# Substitutions in a minibinder against a CPCC domain protein

The target is a cysteine-rich CPCC domain-containing protein from Actinomycetes.

Target sequence: MSETLRSNERYREGSCPCPCCGYLVHDSPPGSYDICRVCFWEDDLVQLRWPWYIDGANSESLVEAQNQYCTDIHAGRSRLSKWFAKKGPLKESEFRPIDPEIDNFDSVHDTKYEWPKDNTLLYWWRSSFWMRNE

Starting binder sequence: RSIIFILFTYYAKELRELLKKGDLEAALEFIDQIRKILKDMSKTADEKDRSYIRVFLDRLDKLESDIKELMEEAKEAKQ

The predicted pose of the binder on its target:
Amino acid sequence: MSETLRSNERYREGSCPCPCCGYLVHDSPPGSYDICRVCFWEDDLVQLRWPWYIDGANSESLVEAQNQYCTDIHAGRSRLSKWFAKKGPLKESEFRPIDPEIDNFDSVHDTKYEWPKDNTLLYWWRSSFWMRNE
Amino acid sequence: RSIIFILFTYYAKELRELLKKGDLEAALEFIDQIRKILKDMSKTADEKDRSYIRVFLDRLDKLESDIKELMEEAKEAKQ
């Protein structure tokens, strides 16, 4: 009985972060194809797995989208994004954009690794990042 | 690559530009147009393409709901 009351609340609505902006806007693990209501990044698993991959569900790569979002916020051009972010979703506290100097990603053209069993292991900013020890 | 995926990628890009401009009424009208096109295509699509269409329609429904919530809250804030 108490077991059902402790269902996995981690995956409630707004429990998974958008990898572009870090806000907890998704109710599913990566690959949902949902459009983030804060930064409008479309949740394409391939573009998370390979952050420089262009012409997926998003024309721009994840890295390009992160840079554009940061630039737009700094310049004050994202009124709608700021409104949605203010509305209530929390930003994951340890979230940061990809840093090519320290974050390990293989190439889509020369991949030597299979996919992780759990796609949340693709979140590069977490200690659980699947390629952290590579 | 499926024509459904290519078309939705194109439409998603235009939709995101409308949202970035804050033109919410135009965004809702564009969502209605995309939905109509996708539903028409589903009538002759094979099962694989039909499954893509269902995913894209669900996405549009979620986004439409978010836009309408924003518009409703904006009206209440002005009152």
């Amino acid at each position: 009985m108490s077991e059902t009351l402790r269902s996995n609340e981690r995956y409630r609505e707004g429990s998974c972060p958008c990898p572009c902006c870090g806000y907890l806007v998704h109710d599913s693990p990566p690959g949902s194809y949902d459009i983030c209501r804060v930064c409008f990044w479309e949740d394409d698993l391939v573009q998370l797995r390979w952050p420089w991959y262009i012409d997926g569900a998003n024309s721009e790569s994840l890295v390009e989208a992160q840079n554009q979002y940061c630039t737009d916020i700094h310049a004050g051009r994202s009124r709608l994004s700021k409104w949605f972010a203010k509305k209530g979703p929390l930003k994951e506290s340890e979230f940061r954009p990809i840093d090519p100097e320290i974050d390990n990603f293989d190439s889509v053209h020369d991949t030597k690794y299979e996919w992780p069993k759990d796609n949340t292991l693709l979140y590069w900013w977490r200690s659980s990042f699947w390629m952290r020890n590579e | 690559r499926s024509i459904i995926f290519i078309l939705f990628t194109y439409y998603a890009k235009e939709l995101r530009e409308l949202l970035k401009k804050g033109d919410l009424e135009a965004a809702l009208e564009f969502i209605d147009q995309i939905r109509k096109i996708l539903k028409d295509m589903s009538k002759t699509a094979d099962e694989k393409d039909r499954s893509y269409i269902r995913v894209f329609l669900d996405r549009l429904d979620k986004l439409e709901s978010d836009i309408k919530e924003l518009m409703e809250e904006a009206k209440e804030a002005k009152q």

All structures and binding outcomes described here are computed predictions, not measurements.

## 1. K62→H

K62→H, in the binder's third helix, is predicted to be harmless. The lysine has no steady partner, whereas the histidine rests against target Y11. The first helix also picks up contacts with target F40, E42 and E60, but there is no net gain, and the starting design remains the reference.

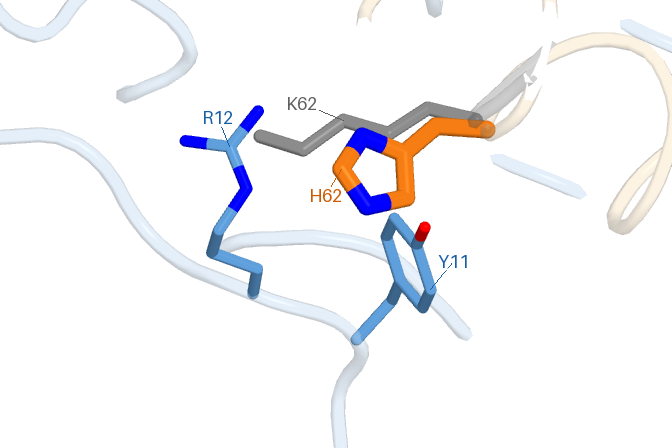
K62→H near target Y11 and R12, with the old side chain in gray laid onto the new pose, the new one in orange and target residues in blue. In every panel, a dashed line is a polar contact in that particular model; the text follows the consensus of the predictions, so the two can differ.

## 2. L24→M

In the second helix, L24→M is predicted to be tolerated. Leucine makes no lasting contact and methionine only grazes target L80. A salt bridge appears between binder K20 and target E60, but the mutant does no better and is not kept.

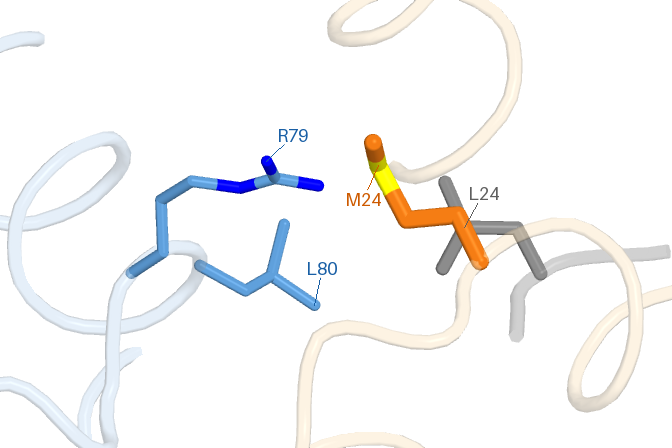
L24→M beside target R79 and L80.

## 3. L70→M

The third-helix substitution L70→M is predicted to be neutral, so the reference stays. Leucine lies against target L80 and W83. Methionine is similarly hydrophobic, but the mutant cannot be placed reliably on the target, leaving its contacts unknown.

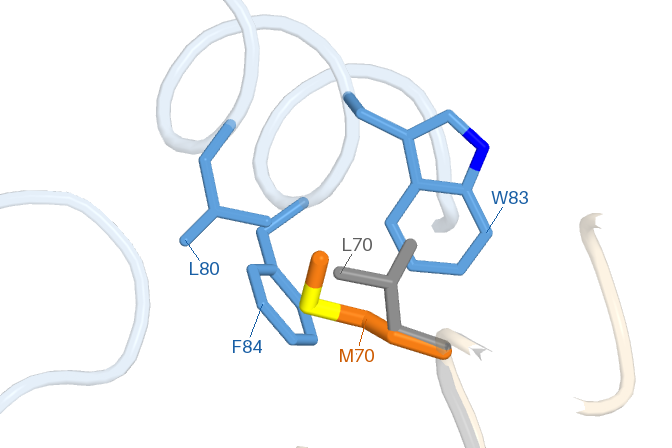
L70→M laid onto the reference pose, with target L80, W83 and F84.

## 4. K20→F + D66→E

Together, K20→F + D66→E are predicted to be harmful and are dropped. In the reference, first-helix K20 brushes target R77 and third-helix D66 sits against target F84. The mutant has no dependable pose, and the effect of replacing a charge with a ring cannot be separated from that of lengthening the acid.

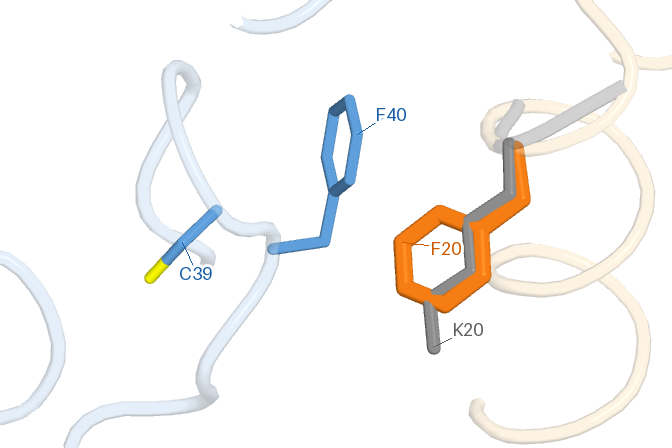
K20→F laid onto the reference pose, near target C39 and F40.

## 5. T9→A + V55→I

T9→A + V55→I is predicted to be harmless, without improving on the reference. In the first helix, threonine skims target G56 and A57, while the smaller alanine settles against A57. Position 55, in the third helix, has no steady target contact with either side chain.

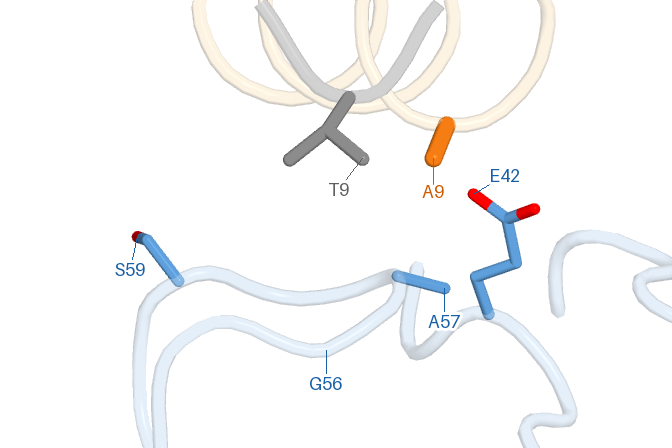
T9→A among target E42, G56, A57 and S59.

## 6. E73→D

Shortening a third-helix acid with E73→D is predicted to be tolerated. Aspartate keeps the salt bridge to target K87 but gives up glutamate's contact with target W83, which suggests that this contact adds little here. The reference is unchanged.

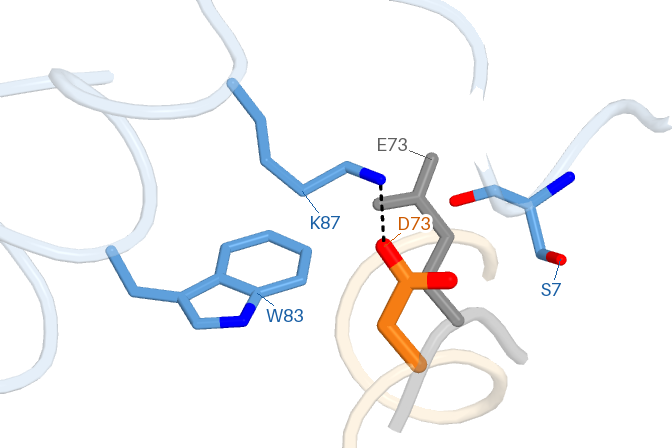
E73→D with target S7, W83 and K87.

## 7. L70→V

L70→V is predicted to make no real difference and is not retained. Valine meets target L80 and W83, as leucine does, and also F84. As with methionine, exchanging one hydrophobic shape for another seems to matter little at this position.

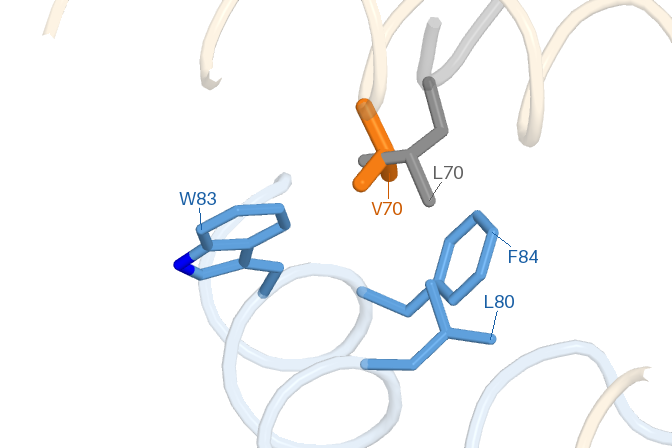
L70→V against target L80, W83 and F84.

## 8. R59→N

R59→N, in the third helix, is predicted to be harmless. Arginine lies against target D34, but the mutant's placement is too uncertain to show what the shorter, uncharged asparagine does. The starting design is still the reference.

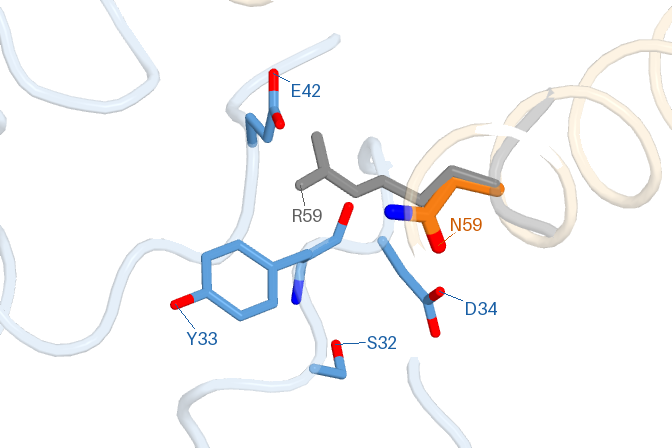
R59→N laid onto the reference pose, near target S32, Y33, D34 and E42.

## 9. F5→L + A12→S

The first-helix pair F5→L + A12→S is predicted to be tolerated. Neither original residue has a steady target contact; leucine gains none, and serine only just reaches target I35 and E42. The binder shifts, bringing its R16 to target I35, K20 to target E60 and R59 to the backbone of target S32. These additions bring no clear benefit, and the pair is not kept.

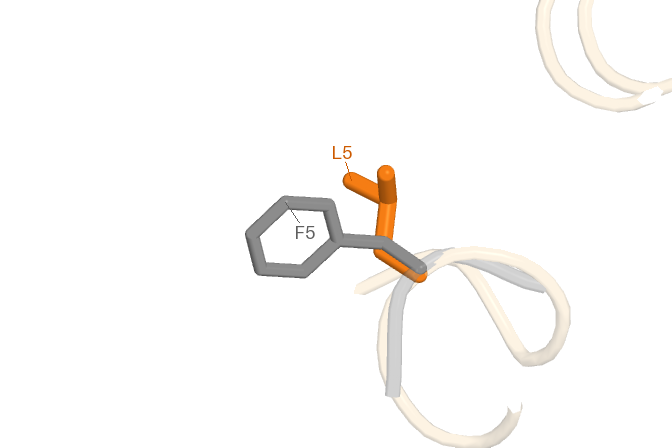
F5→L with the old binder laid onto the new pose and no target residue close enough to draw.

## 10. L70→E + E76→K

L70→E + E76→K, both in the third helix, is predicted to be highly advantageous, and this mutant becomes the reference. Glutamate preserves leucine's contacts with target L80 and W83, while also lying along target R79 and forming a salt bridge with it. Its methylene groups can cover hydrophobic surface as its carboxylate meets the neighboring positive charge.

The pose shifts too. Binder R16 trades packing against target F40 for a hydrogen bond to that residue's backbone and a contact with target I35. Binder K20 pairs with target E60, and binder L19 leaves target L80. Position 76 has no steady contact before or after, so E70 is the likelier cause, although neither substitution is tested alone.

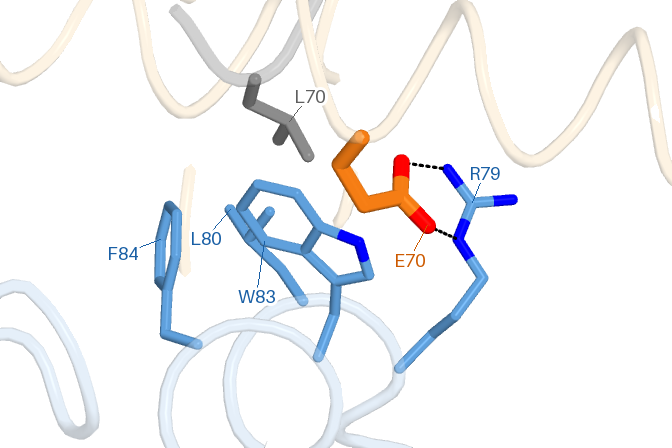
L70→E with target R79, L80, W83 and F84.

## 11. R1→M + L19→K

R1→M + L19→K is predicted to be severely damaging and is discarded. In the reference, R1 at the binder's N-terminus has no steady partner, while first-helix L19 rests on target F40. Putting a charge against that aromatic ring is a plausible cause, but the substitutions come together and yield no reliable pose.

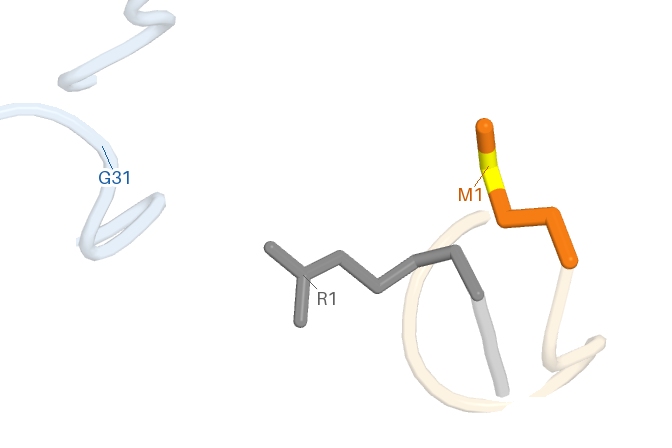
R1→M laid onto the reference pose, near target G31.

## 12. A12→G + E69→K

The combination A12→G + E69→K is predicted to be very harmful, so the reference stands. Binder A12 lightly touches target I35 and E42, and third-helix E69 leans on target W83. Glycine may loosen the first helix, and lysine may be repelled by the target's basic residues around W83. With the mutant's pose uncertain, both explanations remain inferences.

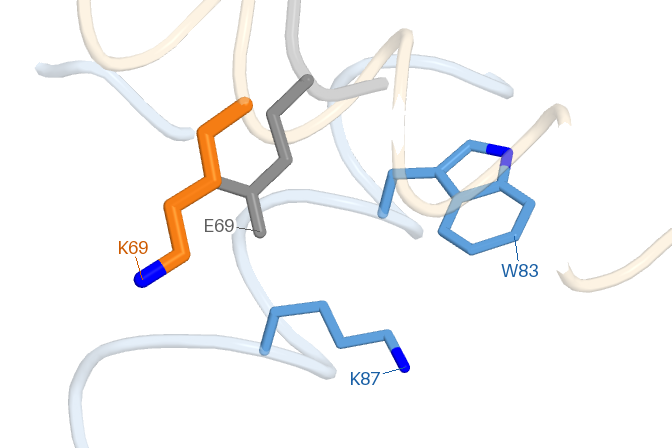
E69→K beside target W83 and K87.

## 13. K20→N + E69→F

K20→N + E69→F is predicted to be strongly damaging and is not carried forward. Binder K20 contacts target F40 and forms a salt bridge with target E60, which neutral asparagine cannot reproduce. Phenylalanine replaces the acid next to target W83 with a bulky ring. No trustworthy pose emerges, and either change could be responsible.

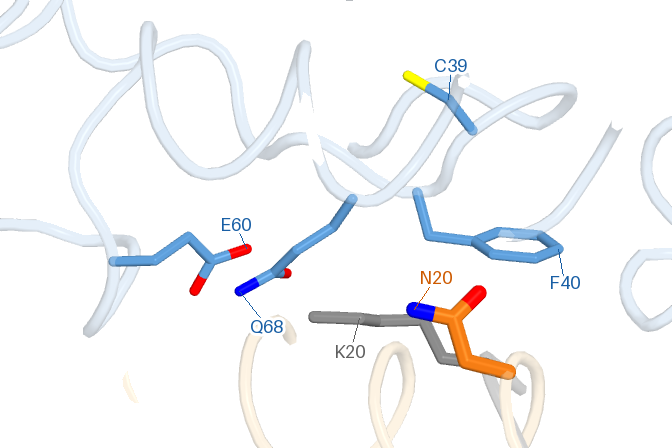
K20→N laid onto the reference pose, with target C39, F40, E60 and Q68.

## 14. R59→N

Made in the reference carrying E70 and K76, R59→N is predicted to be very helpful, and it joins them in the new reference. Arginine forms a salt bridge with target D34 and a hydrogen bond to the backbone of target S32. Asparagine replaces both with a hydrogen bond to the backbone of target I35, in a strand.

As the binder shifts, its A12 meets target I35, and its L15 and R16 settle on target F40. Binder F8 and R16 leave I35, and binder T9 leaves target A57. The shorter side chain may let the helices seat better around F40. Since the same substitution is neutral in mutant 8, its value appears to depend on the changes from mutant 10.

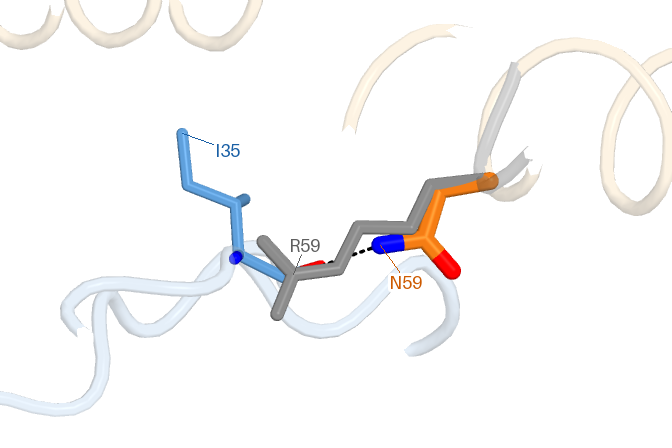
R59→N beside target I35, with the old binder laid onto the new pose.

## 15. F30→L + A74→V

F30→L + A74→V is predicted to be highly damaging and is rejected. Position 30, in the second helix, has no steady target contact in either form. Third-helix A74 grazes target R79, but valine does not. In the shifted pose, binder L15, K62 and E70 lose their packing against target F40, R37 and R79, respectively. New hydrogen bonds from binder R16 to target N58 and the F40 backbone, and the return of binder T9 to target A57, apparently fail to compensate.

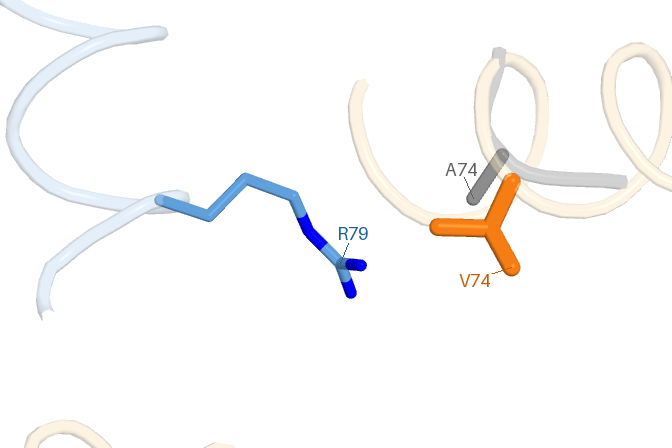
A74→V near target R79, with the old binder laid onto the new pose.

## 16. R16→Q + I67→V

Pairing R16→Q + I67→V is predicted to be very harmful, leaving the reference in place. First-helix R16 lies on target F40 and forms a salt bridge with target E60, while third-helix I67 skims target L80. The mutant docks differently, with glutamine just reaching target S78 and R79 and valine against target W83. Losing the arginine may release the first helix from its site, though this pair cannot establish that.

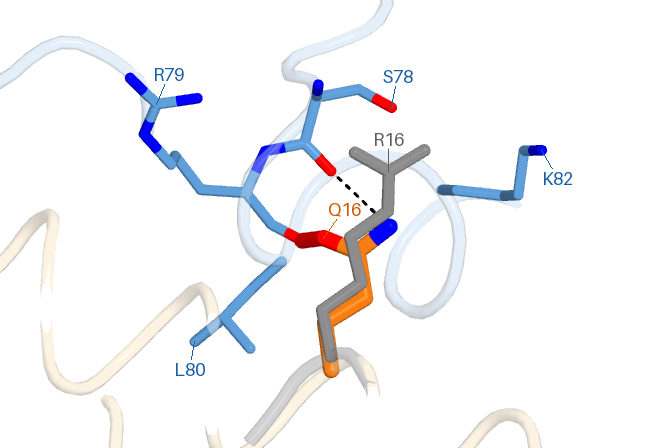
R16→Q near target S78, R79, L80 and K82, with the old binder laid onto the new pose.

## 17. A74→V

On its own, A74→V is predicted to be severely harmful and is not kept. A loss like that of mutant 15 therefore does not require F30→L. Alanine's faint contact with target R79 hardly explains so large an effect, and the mutant has no reliable pose. Branched valine might crowd this spot or destabilize the helix.

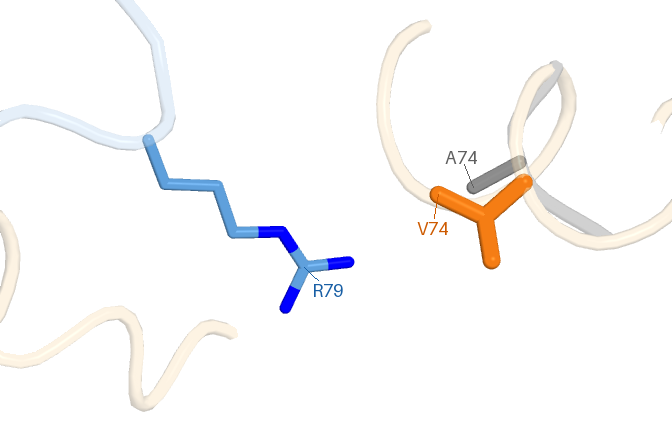
A74→V laid onto the reference pose, beside target R79.

## 18. R16→Q

R16→Q alone is predicted to be strongly damaging, and the reference holds. Glutamine is shorter than arginine and uncharged, so it cannot keep the salt bridge to target E60 and may cover target F40 less well. Its placement is uncertain, but the result suggests that this substitution suffices to explain mutant 16.

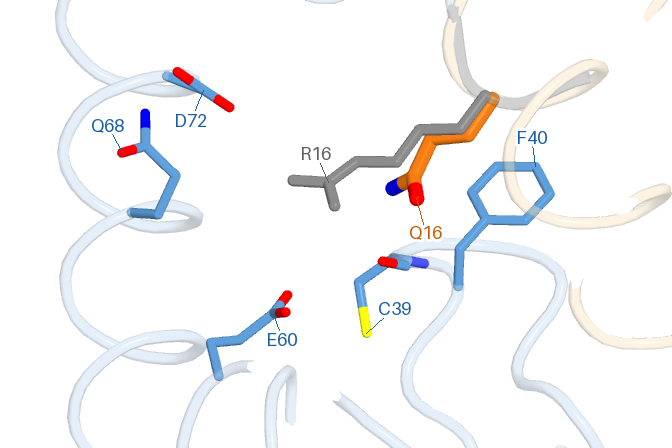
R16→Q laid onto the reference pose, with target C39, F40, E60, Q68 and D72.

## The resulting design and the target's preferences

The best design overall is mutant 14, which carries R59→N + L70→E + E76→K and is predicted to bind far better than the start.

Final binder sequence: RSIIFILFTYYAKELRELLKKGDLEAALEFIDQIRKILKDMSKTADEKDRSYIRVFLDNLDKLESDIKEEMEEAKKAKQ

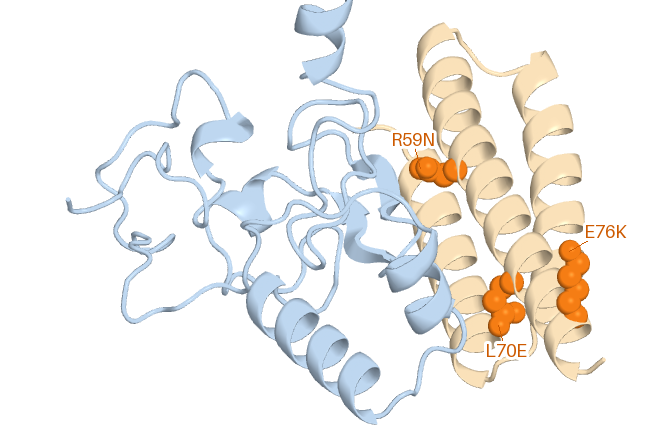
The whole final complex, with the target in pale blue, the binder in pale orange and the side chains that differ from the start as orange spheres.

The predictions favor a binder that surrounds target F40 with hydrophobic side chains, here L15, L19 and L63, and has arginine at position 16 to reach both F40 and target E60. A short amide at binder position 59, bonding to the backbone of target I35, is favored once E70 and K76 are present.

Along the target's L80, W83 and F84 patch, the predictions favor third-helix acids that cover hydrophobic surface while pairing with nearby positive charges. Binder D66 pairs with target R37, binder E70 with target R79 and binder E73 with target K86. All three, along with binder E69, contact target W83.

The clearest changes to avoid are glutamine for binder R16 and valine for the small A74, each predicted to be very harmful alone. Lysine at binder position 19, glycine at 12, glutamate at 66 and replacements of K20 or E69 also warrant caution, though the evidence against them comes only from paired substitutions.